Fitting a minibinder to a response regulator, side chain by side chain

An exposed isoleucine sat in the middle of this site on a response regulator, sharing a helix with a methionine and several acidic residues. Beside it ran a loop carrying two prolines. The binder was a helical miniprotein of 67 residues.

The target sequence: MPVPALKTIILVEDDLDIQEIGVMSLEDIGEFEVTPCSSGQEALDKAPLVSPDLILLDVMMPGMDGPTTLQRLRQMPETINIPVIFLTAKSQPHEVAEYIRLGAIDVISKPFDPVELCEKIEAIWKHHHD

The starting binder: SEEEEEFVEEAMELYEEYREEGGELSEKQMRELRKRILILAHEKLPDWDTMVKVFLQVIRIIDALEQ

Predicted structure:
């Protein structure tokens, strides 16, 4: 099967400076269409409407965290199949294994390198569809 | 710091190059400029926190100048 095109991304990040850097990296370097969300609830509200190809989801957010947000996304038919990559400061092997068990396709460590972020996402995307 | 001052100077020189050629920057030119400045910040600034704060300060100044 050919690798589908990656065009649209939701970025879920509650830190507005990190969110802005992430959006600029994804849009200006990666040329992706990006919808930013500042909370898990915003992601739940927007994801069914946006129908993104991929969700980048921060693990640690106030209120609804990333794992809970992922669980909720998997309960809605509109979003049940959307690939999710977690963004996390906690990327020891056992922590990564747990995030994969929860249903993410991979993890990207925070702080991410804004110059290399898009290359990492493309590599994960390609591997997931191999 | 000295790295911060050098970054700001170089970033503003990039901005001035775009202004000299056509005055007000188009949306495409602004995207190109932001990309170049982000790469410069990543190369010149010593850590993530500094890069985020100083890069965004420069972008916000340029945005204000273009209004």
């Amino acid at each position: 099967m050919p690798v589908p095109a990656l065009k649209t991304i939701i970025l879920v990040e509650d830190d507005l400076d990190i969110q802005e850097i992430g959006v600029m990296s994804l849009e200006d370097i990666g040329e992706f269409e990006v919808t930013p969300c500042s909370s898990g609830q915003e992601a739940l509200d927007k994801a069914p409407l946006v129908s993104p190809d991929l969700i980048l989801l921060d693990v640690m957010m106030p209120g609804m965290d990333g794992p809970t947000t992922l669980q909720r996304l998997r309960q809605m038919p509109e979003t049940i199949n959307i690939p999710v990559i977690f963004l996390t400061a906690k990327s020891q092997p056992h922590e990564v294994a747990e995030y994969i068990r929860l249903g993410a396709i991979d993890v990207i460590s925070k702080p991410f390198d804004p110059v290399e972020l898009c290359e990492k996402i493309e590599a994960i995307w390609k591997h997931h569809h191999d | 710091s000295e790295e911060e001052e050098e970054f700001v100077e170089e970033a503003m020189e990039l901005y001035e190059e775009y202004r000299e050629e056509g005055g007000e920057l188009s949306e495409k030119q602004m995207r190109e400029l932001r990309k170049r400045i982000l790469i410069l910040a990543h190369e010149k600034l010593p850590d993530w926190d500094t890069m985020v704060k100083v890069f965004l300060q420069v972008i916000r100044i340029i945005d204000a100048l273009e209004q």

The binder's third helix lay over that isoleucine, the target's Ile21, and reached its acidic neighbors Asp17 and Glu20. The second helix covered the target's Met24, Asp28 and Ile29, and both helices met the target loop from Pro111 to Val115.

Every structure and outcome here was computed, and none was measured in a lab. In each round, a script mutated the best design so far, called the reference, and the result was compared with it.

Round 1 tried L56W, which was predicted to hinder binding severely. On the binder's third helix, Leu56 had rested against the target's Asp17, Glu20 and Ile21. With tryptophan there, the binder could not be placed reliably. The double ring may have been too bulky, though there were no dependable contacts to check.

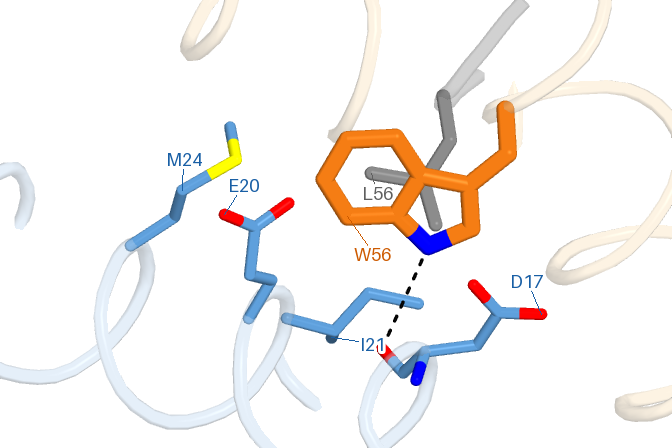
L56W beside target Asp17, Glu20, Ile21 and Met24, with the old side chain gray, the new one orange and target residues blue. Throughout, dashed lines are the polar contacts of just the one model drawn; the description keeps to bonds found in a majority of the models.

In round 2, with L56F+R60K, predicted affinity went down. The binder's Phe56 kept leucine's three partners, but Lys60 made no lasting contact where arginine had formed salt bridges to the target's Asp17 and Glu20. Losing those bridges was a plausible cause, although either mutation could have contributed.

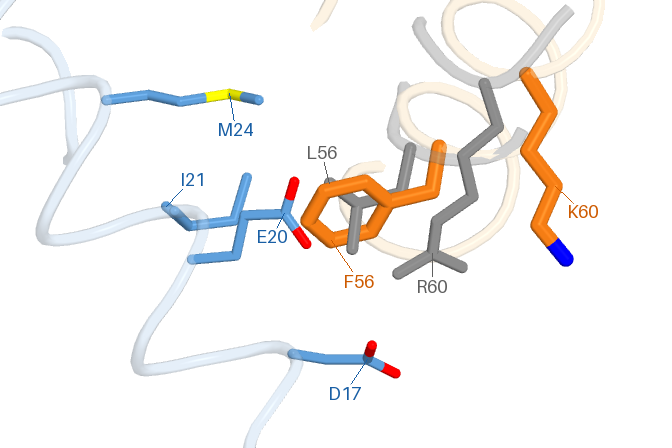
L56F+R60K near target Asp17, Glu20, Ile21 and Met24.

Round 3 made one change to the binder's second helix, R31K, and expected binding stayed about the same. Arginine had only grazed the target's Asp28, while lysine settled against it. Both carry a positive charge, which may explain why the swap mattered little. It was not kept.

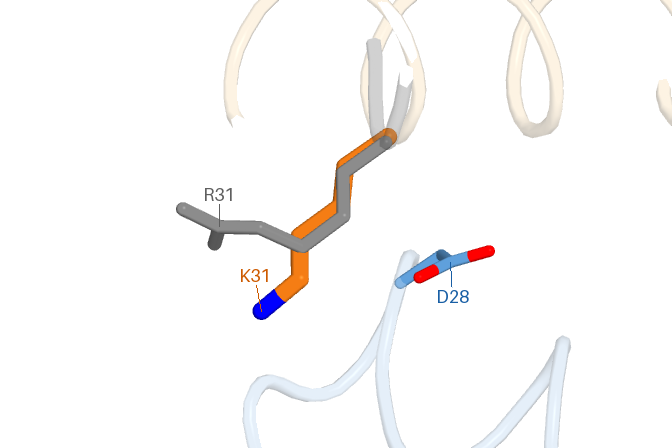
R31K next to target Asp28.

The model estimated that L56R, in round 4, diminished binding. Arginine formed salt bridges with the target's Asp17 and Glu20 but gave up leucine's contact with Ile21. Covering that hydrophobic residue seemed to be worth more than extra charge pairs, which compete with water at a protein surface.

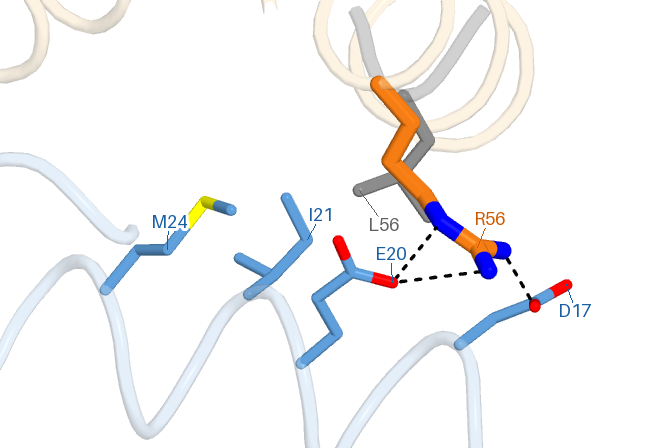
L56R among target Asp17, Glu20, Ile21 and Met24.

Round 5 brought R34W, which hindered predicted binding. The binder's Arg34, on the second helix, had done two jobs, lying against the target's Met24 and pairing with Asp28. Tryptophan cannot supply that charge, a possible reason for the decline, but the mutant gave no trustworthy arrangement to inspect.

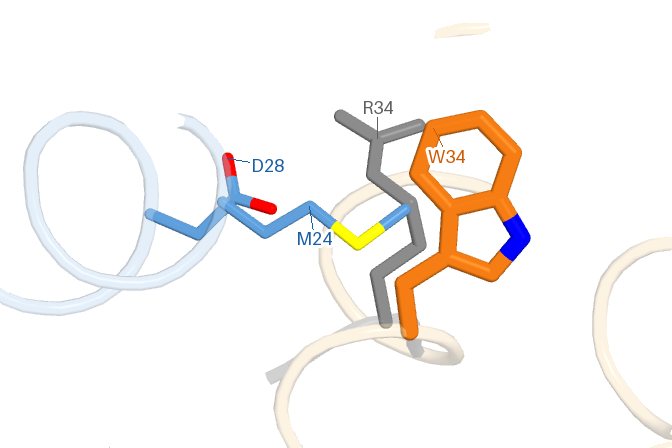
R34W near target Met24 and Asp28.

For M51E in round 6, computed affinity fell. The binder's Met51, on the third helix, had leaned on the target's Pro114, and glutamate did too. With the partner unchanged, the likely cost was chemical: a carboxylate set against a nonpolar ring, on an already acidic target.

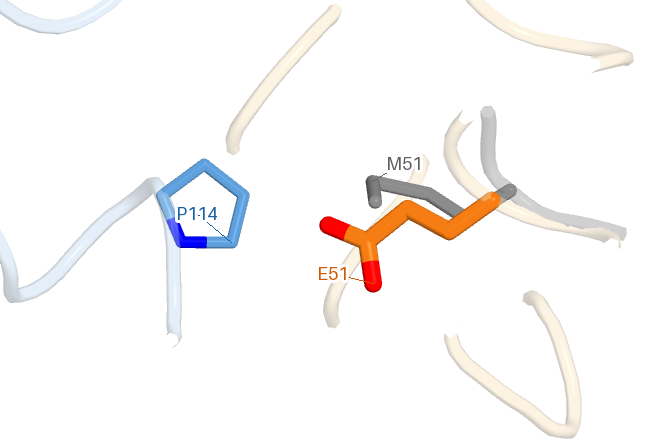
M51E beside target Pro114.

The change in round 7 was R34K, and the predicted outcome was a decline. Lysine lost both the contact with the target's Met24 and the salt bridge to Asp28, which it merely brushed. Positive charge alone was apparently not enough without arginine's longer reach and broad guanidinium group.

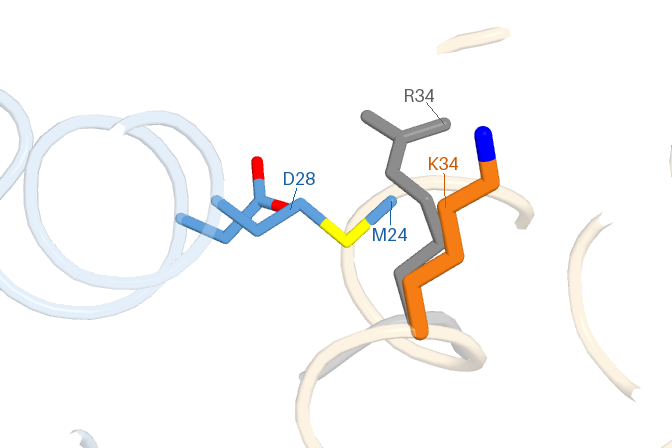
R34K with target Met24 and Asp28.

In round 8, the model estimated that V52M left binding essentially unchanged. On the binder's third helix, methionine retained valine's contacts with the target's Asp17 and Ile21 and also reached Ile18. The added contact brought no clear benefit, so valine stayed.

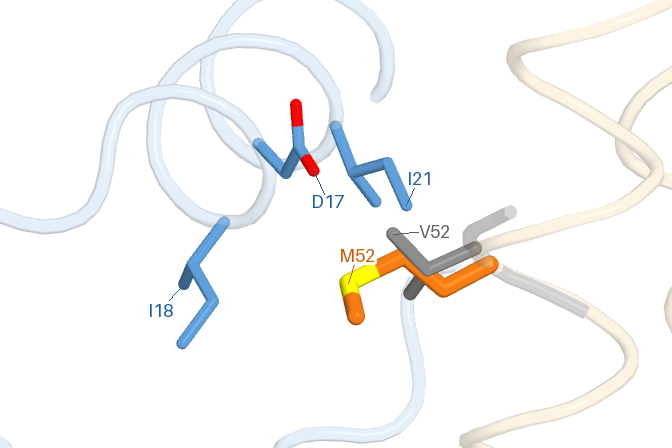
V52M near target Asp17, Ile18 and Ile21.

Round 9 combined R34K+R60Y, which was predicted to hinder binding. The binder's Lys34 again only skimmed the target's Asp28, and Tyr60 found no steady partner in place of the bridges to the target's Asp17 and Glu20. Since R34K had hurt on its own, tyrosine's share was unclear. The starting design remained the reference.

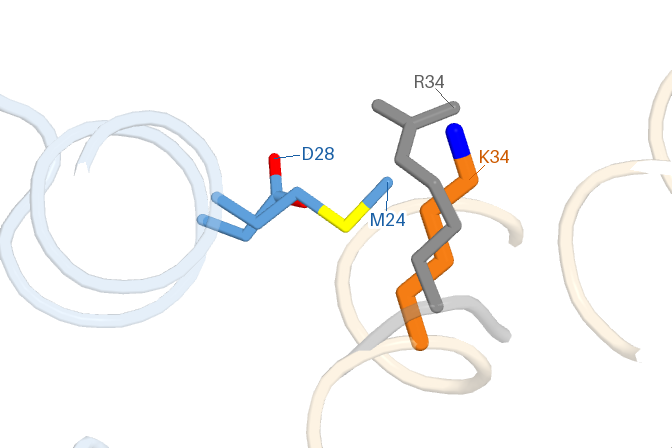
The R34K mutation beside target Met24 and Asp28.

With M51L in round 10, predicted affinity went up, and this design became the reference. Methionine had rested on the target's Pro114, whereas leucine only lightly touched it and Ile21, so the contacts did not explain the gain. Leucine suits helices and is less flexible than methionine, which may have helped.

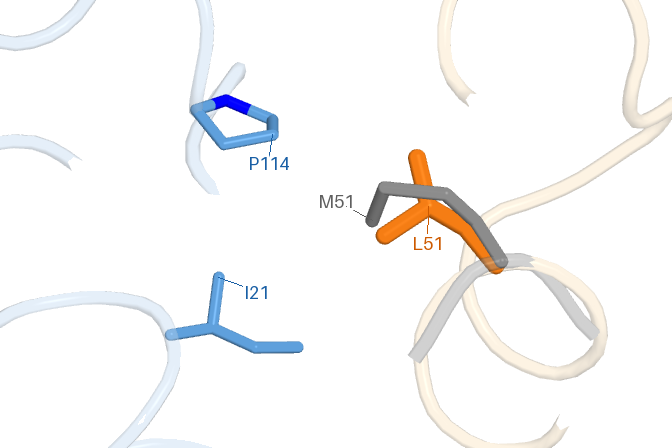
M51L near target Ile21 and Pro114.

Round 11 introduced L38H on the second helix, and modelled binding declined. Histidine kept leucine's contacts with the target's Ser25 and Pro114, but the binder's Arg34 came away from target Met24, and the binder's His42 from target Val115. A polar ring probably fitted this largely hydrophobic spot poorly and unsettled its neighbors.

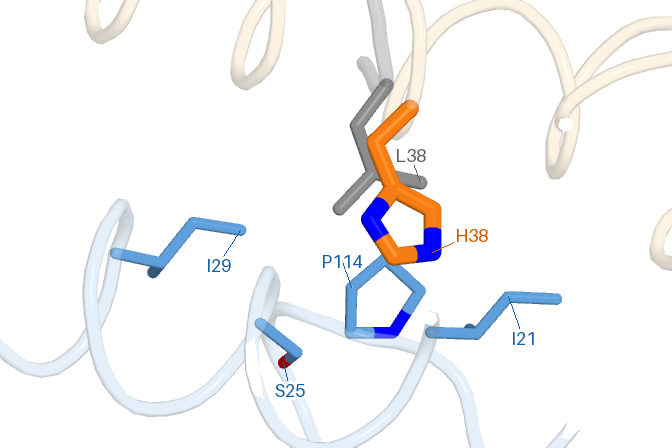
L38H among target Ile21, Ser25, Ile29 and Pro114.

The model estimated that W48F boosted binding in round 12, and the mutation joined M51L in the reference. From the third helix, tryptophan had spanned the target's Ile18, Ile21, Pro111, Phe112 and Pro114, while phenylalanine held only Ile18 and Pro111. The smaller ring may have seated more comfortably, though the contacts alone gave no reason for a gain.

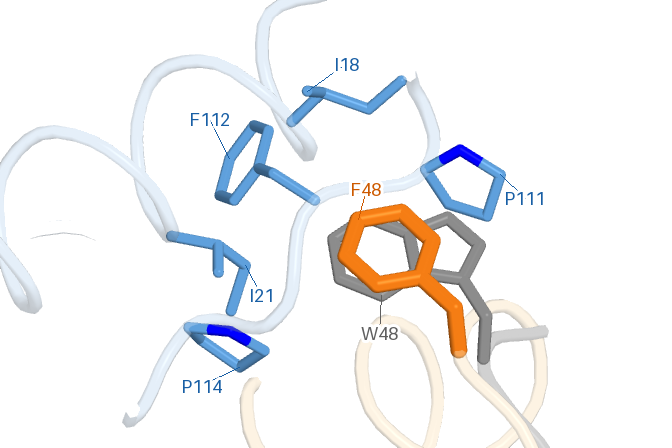
W48F with target Ile18, Ile21, Pro111, Phe112 and Pro114.

Round 13 tested L56Y, which hindered predicted binding badly. Leucine had still been lying against the target's Asp17, Glu20 and Ile21, and with tyrosine no convincing complex emerged. As with tryptophan, a large, rigid ring seemed a poor match for the space.

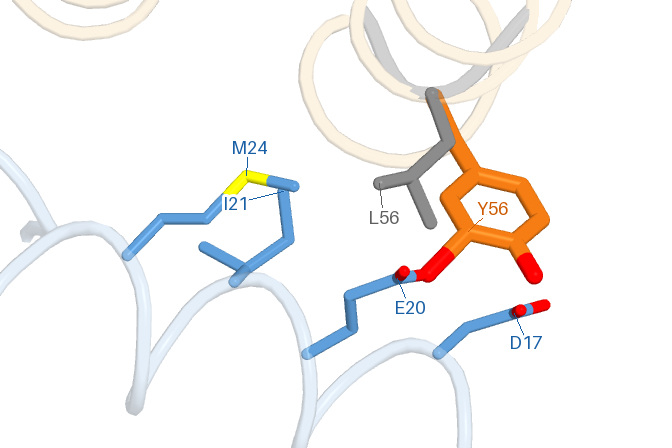
L56Y beside target Asp17, Glu20, Ile21 and Met24.

For E9R+I39Y in round 14, computed affinity rose, and both mutations were carried forward. Binder position 9, on the first helix, had no lasting target contact before or after. On the second helix, Ile39 had scarcely reached the target's Val115, while tyrosine lay against both Val115 and Ile29. Elsewhere, binder Ile59 picked up target Met24, and binder Leu38 let go of target Ser25. Tyrosine's wider hydrophobic coverage was an appealing explanation, but E9R also made the binder less negative toward an acidic target, and neither was tested alone.

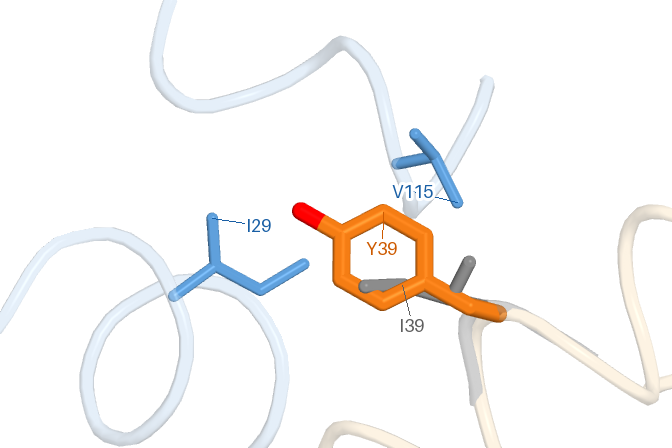
I39Y next to target Ile29 and Val115.

Round 15 changed the third helix with F55I, and the predicted outcome was an improvement, giving a new reference. Isoleucine kept phenylalanine's contacts with the target's Ile21 and Met24. Around it, binder Leu38 moved from target Pro114 to Met24 and Ile29, binder Phe48 gained target Phe112, and binder His42 stopped packing against target Asp113. The smaller side chain may have let the helices settle into a better fit.

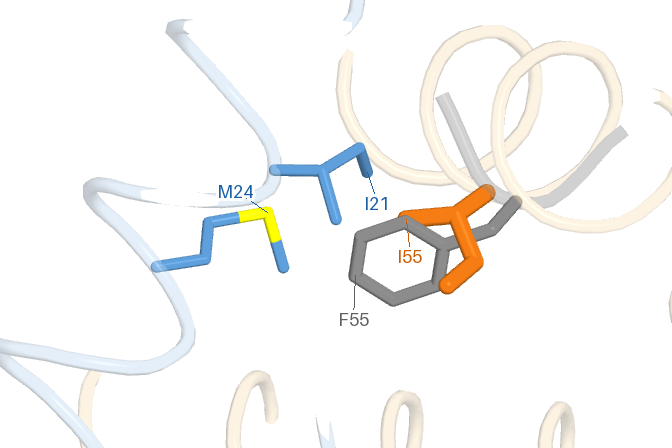
F55I beside target Ile21 and Met24.

In round 16, the model estimated that L38W greatly diminished binding. Leucine had touched the target's Met24 and Ile29, and tryptophan added Ile21, Ser25, Pro114 and Asp28, with a hydrogen bond to the last. Binder Arg31 also reached target Glu31. However, the binder's Arg34, Lys35 and Tyr39 lost their packing against the target's Met24, Asp28 and Ile29, respectively. The big ring probably won its contacts by wedging its neighbors away.

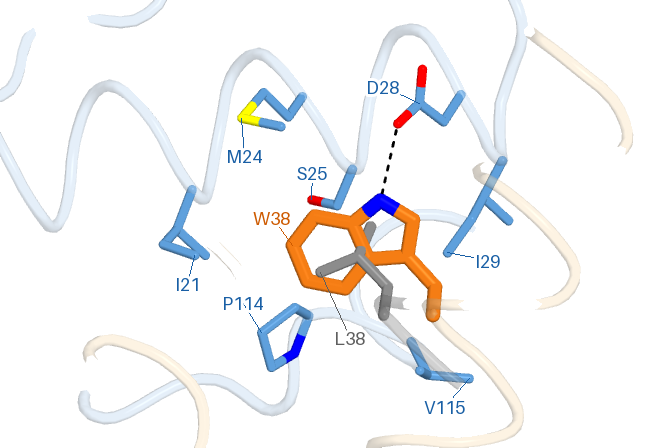
L38W among target Ile21, Met24, Ser25, Asp28, Ile29, Pro114 and Val115.

Round 17 tried L56K, which was predicted to hinder binding. Lysine formed a salt bridge with the target's Asp17 but lost leucine's contacts with Glu20 and Ile21, while binder Leu38 regained target Ser25 and Pro114. As with arginine, a charge pair seemed a poor trade for hydrophobic cover.

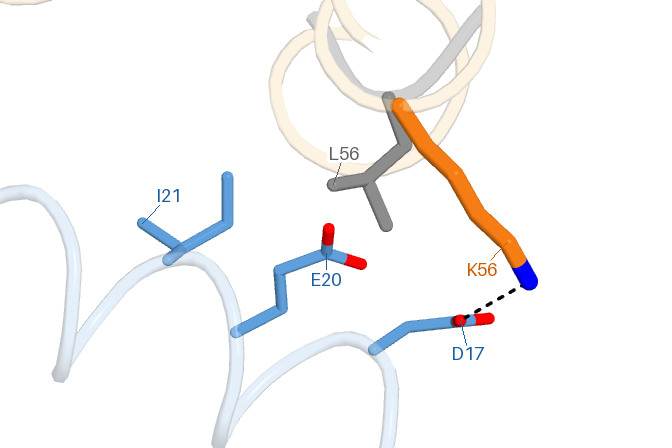
L56K near target Asp17, Glu20 and Ile21.

With L38A in round 18, predicted affinity dropped sharply. Where leucine had nestled against the target's Met24 and Ile29, alanine only grazed them and Val115. The binder's Lys35 and Phe48 lost target Asp28 and Pro114, respectively, although binder His42 gained target Glu116. A lone methyl group likely left a hollow in the interface.

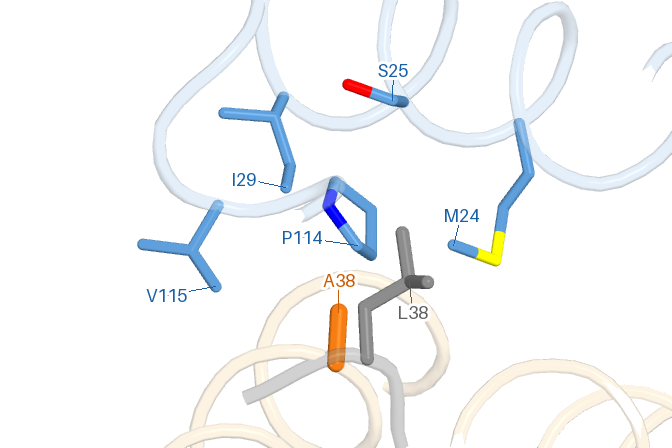
L38A with target Met24, Ser25, Ile29, Pro114 and Val115.

The best design overall came from round 15 and carried E9R+I39Y+W48F+M51L+F55I. It was predicted to bind far better than the starting binder, and its interface was modelled with confidence.

The final sequence: SEEEEEFVREAMELYEEYREEGGELSEKQMRELRKRILYLAHEKLPDFDTLVKVILQVIRIIDALEQ

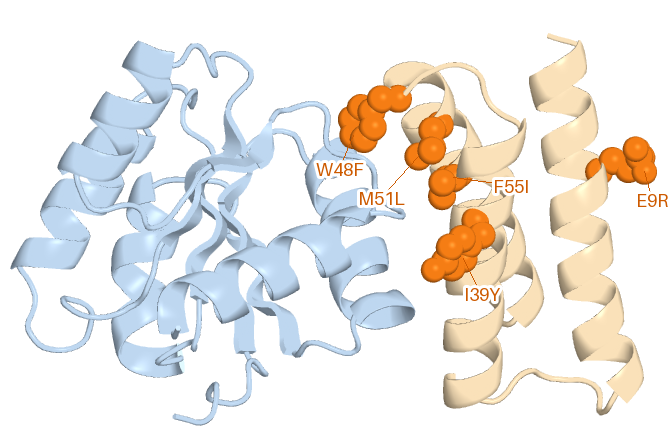
The whole final complex, with the target pale blue, the binder pale orange and side chains that differ from the start as orange spheres.

The predictions favored a hydrophobic center built from medium-sized side chains, with the binder's Leu38, Ile55 and Leu56 covering the target's Ile21, Met24 and Ile29. Toward the target's proline loop, they preferred phenylalanine to tryptophan at binder position 48, and leucine to methionine or glutamate at 51. The binder's Tyr39, which arrived together with Arg9, extended the cover to target Val115, while binder position 52 accepted valine or methionine.

Around the rim, the favored design paired the binder's Arg31 and Arg34 with target Asp28 and its Arg60 with target Glu20, while its His42, never mutated, hydrogen-bonded to target Asp113. Lysine served about as well at binder position 31 but not at 34, and the case for Arg60 rested only on paired mutations. The predictions argued against aromatic rings or positive charges at binder position 56, and against a much larger, much smaller or polar side chain at 38. On this target, a hydrophobic side chain of fitting size appeared to count for more than one that simply touched more residues.